The target is a DUF4325 domain-containing protein from Vibrionaceae, or possibly one domain of it: MIMKTKIAINKSDLASRRTASVERKALEEAILFGDAVEVDLESVNSISESYSDELFGVLVAKHGLDAFVKQVTILNAKESILRSIAKVIQRREIERKKPFETAENVAMA

The starting binder is a nanobody (VHH) of 113 residues: QVQLQESGGGLVQAGGSLRLSCAASGNTRSIYGMGWYRQAPGKEREFVAAINRDGSTLYADSVKGRFTISRDNAKNTVYLQMNSLKPEDTAVYYCASGSRSYWGQGTQVTVSS

The site combines a helical stretch of the target (K25 to F33), the loop after it (G34, D35), the N-terminal segment (M1 to T5) and helical K62. At the start, binder Y37, A50, A96 and R100 surround target F33, while binder F47 and L58 lie along the helix. Binder D61 forms a salt bridge with target K25, and binder R100 forms others with target E29 and D35. Numbering is sequential along each chain, without an antibody scheme.

All structures and binding effects here are computed by a prediction model, not measured in a laboratory. Each mutant changes the binder and is compared with the baseline, the best design so far.

T28→I alters a CDR1 threonine that has no steady contact with the target. The mutant ranks about the same and is not kept. The isoleucine finds no partner either, and a new backbone hydrogen bond between binder S99 and target F33 brings no evident benefit.

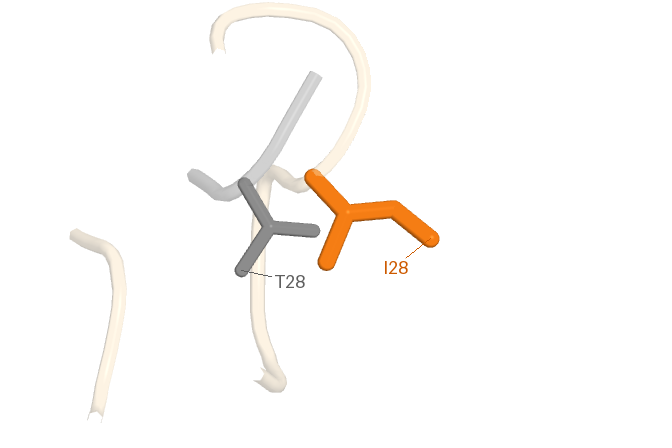
T28→I, with no target residue near enough to draw; in close-ups the old side chain is gray, the new one orange and target residues blue. Dashes in these pictures mark polar contacts in a single prediction; the text follows the consensus of the predictions, so the two can differ.

L58→R replaces a CDR2 leucine lying against target E28 and E29. By the model, this mutant is far less likely to bind, and it cannot be placed reliably. Arginine might seem a natural partner for glutamates, but their side chains also have nonpolar stems, which a compact leucine probably covers better.

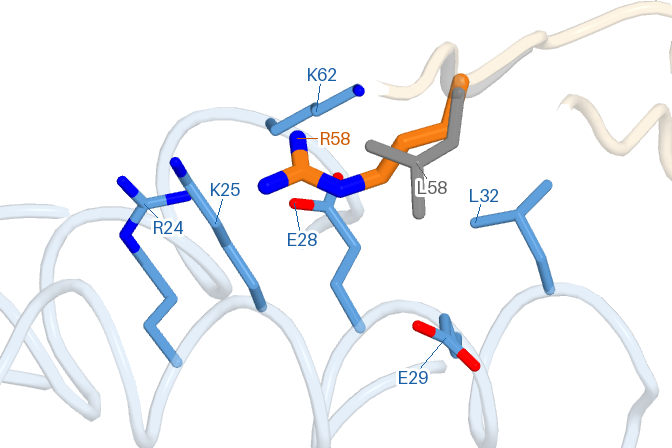
L58→R laid onto the earlier pose, with target K25, E28, E29 and L32.

S97→I changes a CDR3 serine that grazes target F33. The modelled interface improves, and this becomes the baseline. The isoleucine also only grazes F33, but its neighbours adjust: binder Y32 now meets F33, and binder S99 trades target M3 for A30, while binder R100 leaves F33. The β-branched side chain may help by shaping the loop.

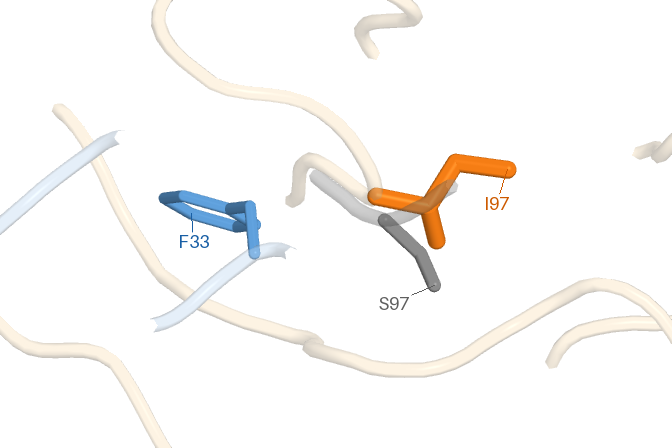
S97→I beside target F33.

I97→L + R100→K alters two CDR3 residues that, in this baseline, lightly touch target F33 and E29 respectively. The pair ranks worse and is dropped. Leucine keeps the faint F33 contact, whereas lysine has no steady partner. Arginine's longer reach may matter, but the two changes cannot be separated here.

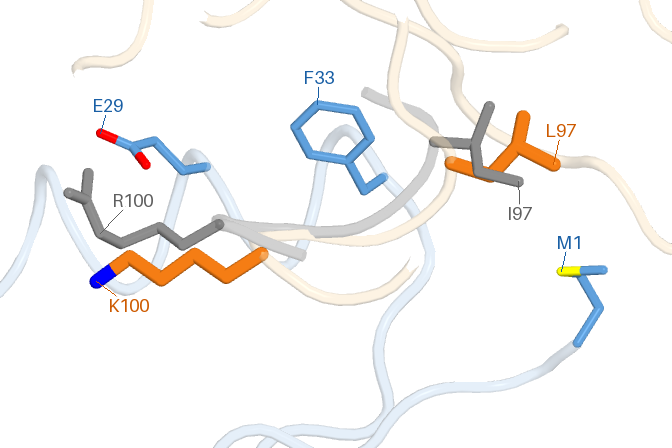
I97→L + R100→K with target M1, E29 and F33.

S101→W enlarges a CDR3 serine at the fringe of target M3. The change is predicted to destabilize the complex and is discarded. Tryptophan does rest on M3, but binder S99 loses target A30 and regains a hydrogen bond to D35. The bulky ring may gain its contact at the expense of the loop's fit.

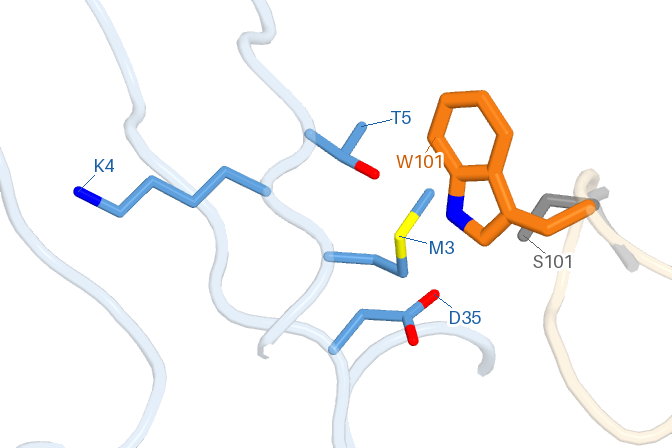
S101→W with target M3, K4, T5 and D35.

Y32→E + S101→P replaces the CDR1 tyrosine covering target F33 and G34, along with the serine near target M3. The modelled interface deteriorates, so the baseline stands. Glutamate retains only G34, and proline makes no steady contact. Either added negative charge near an acidic surface or a constrained CDR3 backbone could be responsible.

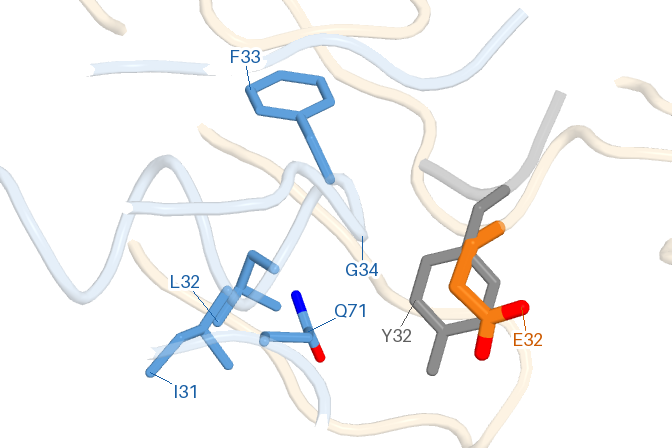
Y32→E with target L32, F33, G34 and Q71.

G33→I adds a side chain to a CDR1 glycine whose backbone hydrogen-bonds to that of target F33. The mutant ranks far worse, with no dependable binding geometry. Backbone pairing requires a close approach, and there is probably no room for isoleucine.

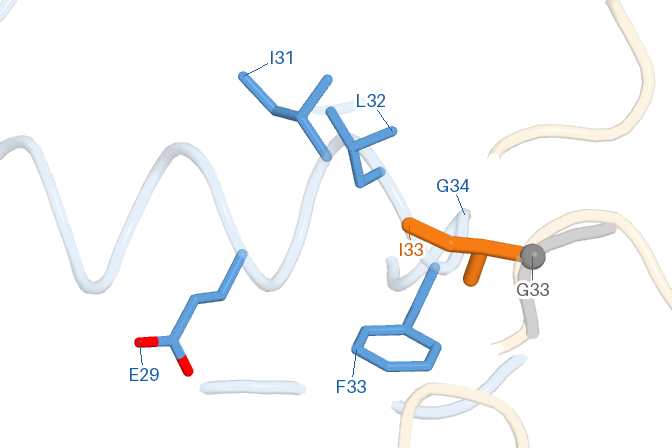
G33→I laid onto the earlier pose, with target E29, L32, F33 and G34.

L58→I + G98→L changes the leucine now spanning target E28, E29 and L32, and a CDR3 glycine that brushes target M3, F33 and D35. Binding becomes much less likely, by the model, which settles on no convincing arrangement. Altered branching at 58 or crowding at 98 could each explain this.

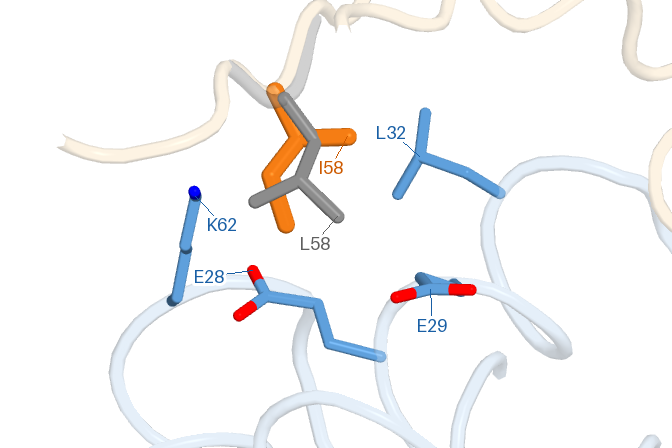
L58→I laid onto the earlier pose, with target E28, E29, L32 and K62.

L58→H puts a polar ring in place of that same leucine over target E28, E29 and L32. The modelled interface deteriorates sharply. The binder shifts, histidine holds only L32, and the salt bridge from binder D61 to target K25 breaks. Binder F47 picks up target L32 and F33, without making up the loss. Leucine seems to help position the nanobody on the helix.

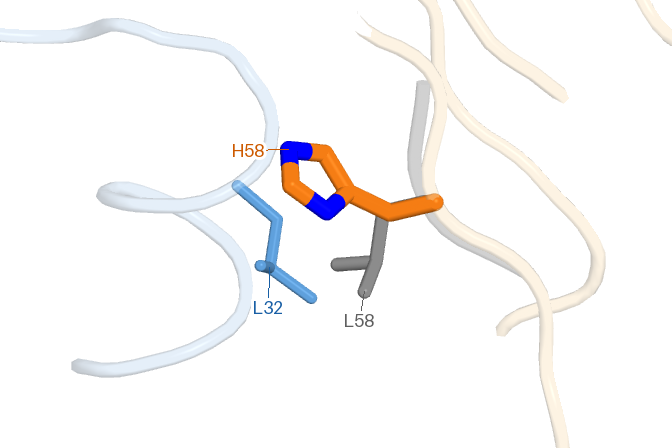
L58→H with target L32, the old binder laid onto the new pose.

L58→I alone moves just the branch point of the side chain covering target E28, E29 and L32. It ranks far worse, and the model cannot dock it with confidence. In this baseline, then, hydrophobicity is not enough, and shape appears to matter. Since this change suffices for a large loss, the earlier pair says little about G98→L.

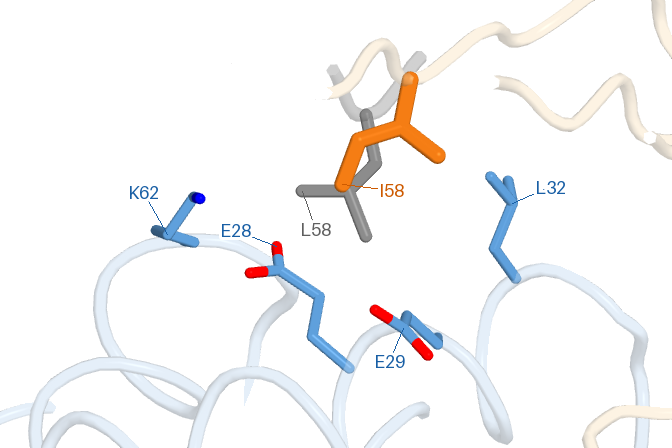
L58→I with target E28, E29, L32 and K62.

Y32→R exchanges the tyrosine on target F33 and G34 for a long, positive side chain. The change is predicted to stabilize the complex and joins I97 in the baseline. Arginine keeps G34 and reaches target I2 instead of F33, while binder N52 loosens from target L32. Its reach probably helps. Its charge may also suit this acidic region, consistent with the glutamate mutant, although no new salt bridge appears.

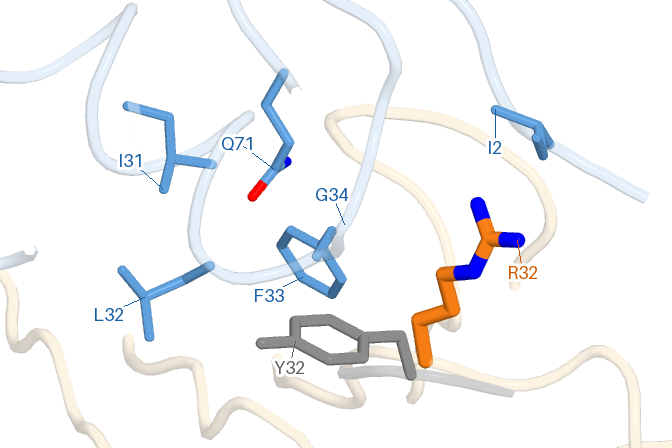
Y32→R with target I2, L32, F33 and G34.

N52→L replaces a CDR2 asparagine that skims target I31 and L32. The model finds this mutant far less likely to bind and offers no trustworthy placement. Such light contacts do not explain the loss; asparagine may support the shape of CDR2.

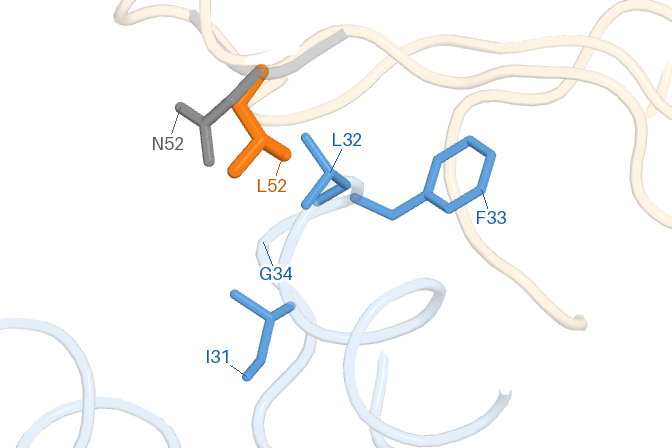
N52→L laid onto the earlier pose, with target I31, L32, F33 and G34.

L58→I + I97→L swaps isomers at the leucine on target E28, E29 and L32 and at the isoleucine that now rests on target M3. The ranking is essentially unchanged, and neither change is kept. Binder I58 retains the leucine's partners, L97 only brushes target M3 and F33, and binder S30 gains hydrogen bonds to the backbone of target M1. Isoleucine at 58 is therefore tolerable in some settings, perhaps because R32 or L97 compensates.

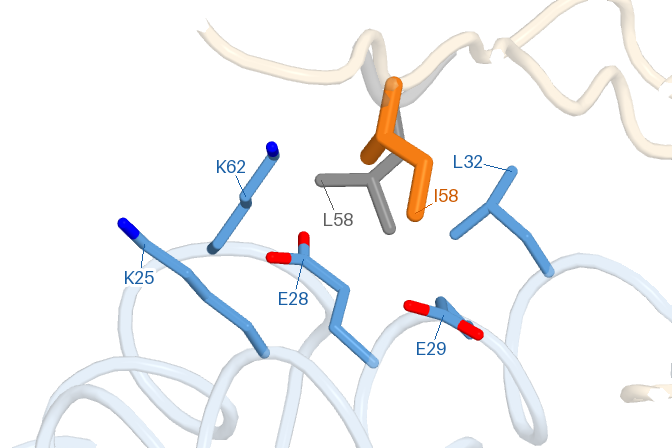
L58→I with target K25, E28, E29 and L32.

S30→I + S99→N changes a CDR1 serine against target M1 and a CDR3 serine that lies on target A30 and F33, with a backbone hydrogen bond to D35. The mutant ranks better, and both changes enter the baseline. Asparagine keeps A30 and F33 and hydrogen-bonds to target T5, while isoleucine merely grazes target M3. Binder Y37 and R100 lose their polar links to target E29. The T5 bond is a plausible source of the gain, but neither change is tested alone.

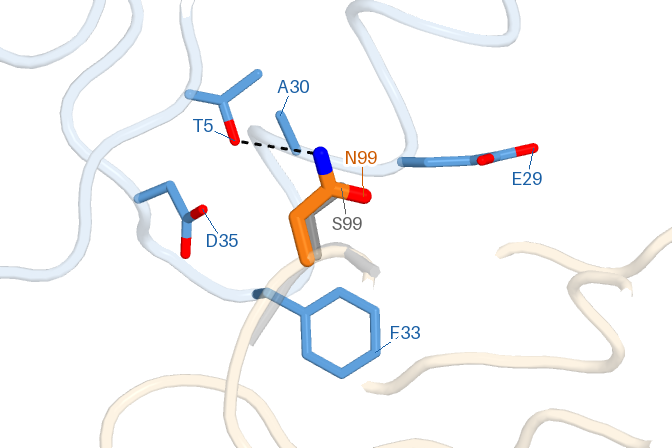
S99→N with target T5, A30, F33 and D35.

S56→I enlarges a CDR2 serine at the edge of target L32. The predicted complex is destabilized, and the serine stays. Isoleucine reaches target L32, K62 and H63, but binder G33 and F47 lose their hold on target F33, and binder I97 leaves target M3. Extra contact at the rim seems to pull the binder away from the centre.

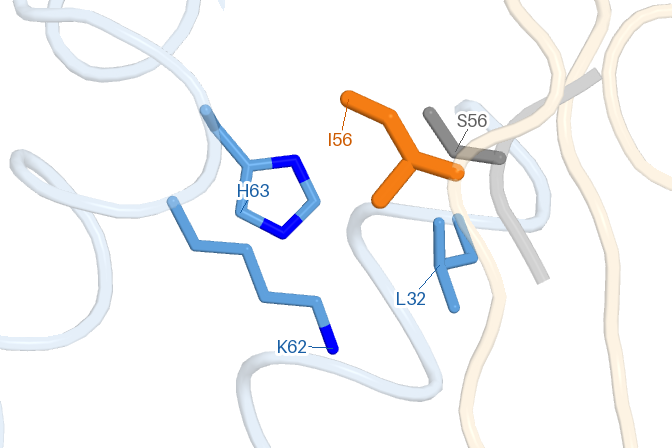
S56→I with target L32, K62 and H63.

N99→S + S101→L removes the asparagine engaging target T5, A30 and F33, and replaces a serine that now has no steady partner. The modelled interface deteriorates greatly. Neither new residue makes a lasting contact, and a restored hydrogen bond from binder Y37 to target E29 does not compensate. Serine at 99 served in earlier baselines, so the loss may depend on its pairing with L101 or I30.

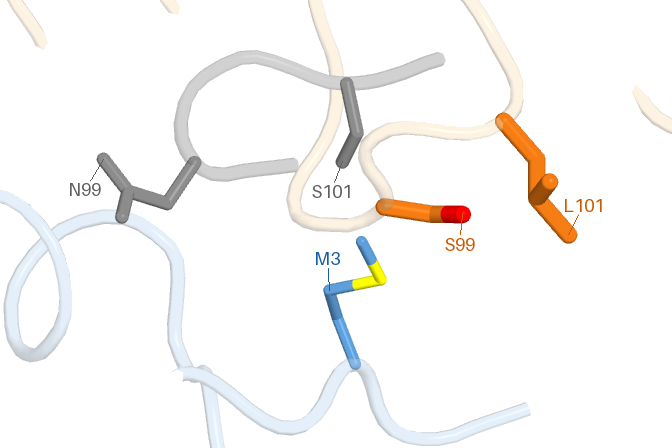
N99→S + S101→L with target M3, the old binder laid onto the new pose.

I30→M changes the CDR1 isoleucine that brushes target M3. By the model, binding is about as likely as before, so isoleucine remains. Methionine lightly touches target M1 and M3, suggesting a peripheral position that accepts either hydrophobic shape.

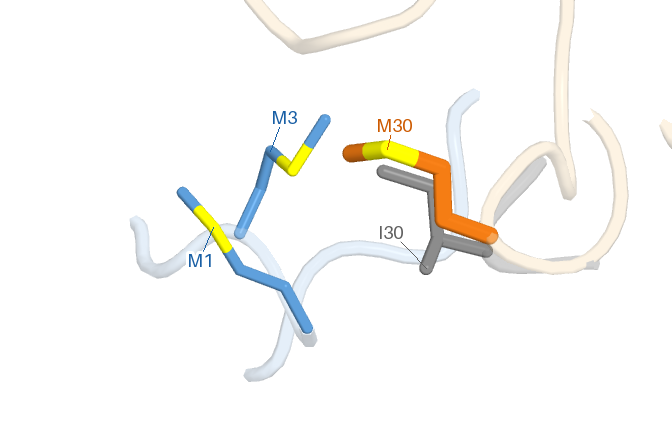
I30→M with target M1 and M3.

S56→I + S101→L replaces the serine beside target L32 and the unengaged serine of CDR3. This mutant ranks worse and is set aside. Binder I56 again meets target L32, K62 and H63, and L101 lies on target M1 and M3. However, the contacts of binder F47 with target F33, binder I97 with target M3, and binder N99 with target T5 disappear. S56→I is unfavourable alone, so the leucine's share is uncertain.

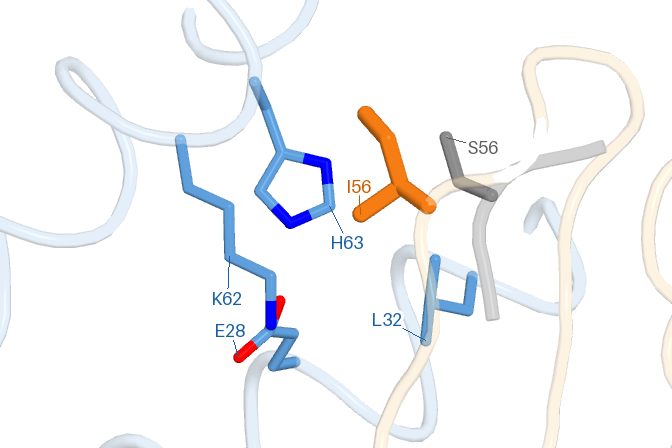
S56→I with target E28, L32, K62 and H63.

The best design overall carries S30→I + Y32→R + S97→I + S99→N. It ranks far better than the start, and its interface is predicted with confidence.

Its sequence is: QVQLQESGGGLVQAGGSLRLSCAASGNTRIIRGMGWYRQAPGKEREFVAAINRDGSTLYADSVKGRFTISRDNAKNTVYLQMNSLKPEDTAVYYCAIGNRSYWGQGTQVTVSS

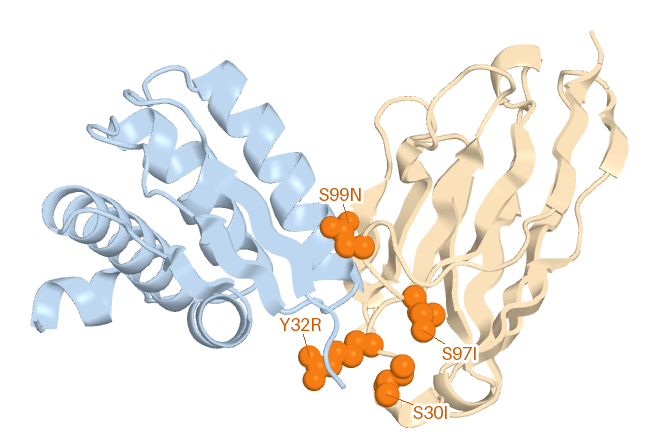
The final complex, with the target pale blue, the binder pale orange and the side chains that differ from the start as orange spheres.

The predictions favor a binder that encloses target F33, here with Y37, F47, A50, A96 and N99, and keeps glycine at 33 for a close backbone hydrogen bond. Along the helix, leucine at binder 58 is the most dependable cover for target E28, E29 and L32, and binder D61 supplies a negative charge for target K25. Toward the N-terminus and loop, the model prefers a long, positive arginine at binder 32, which finally hydrogen-bonds to the backbone of target G34. It also prefers a hydrophobic isoleucine at 97, which joins binder Y102 on target M3. Asparagine at 99, introduced together with I30, offers a polar partner for target T5.

The predictions argue against bulk at binder 33, arginine or histidine at 58, and leucine in place of N52, while isoleucine at 58 depends on its setting. They also favor leaving serines at binder 56 and 101, where larger hydrophobic residues can add contacts at the edge yet tend to cost more central ones.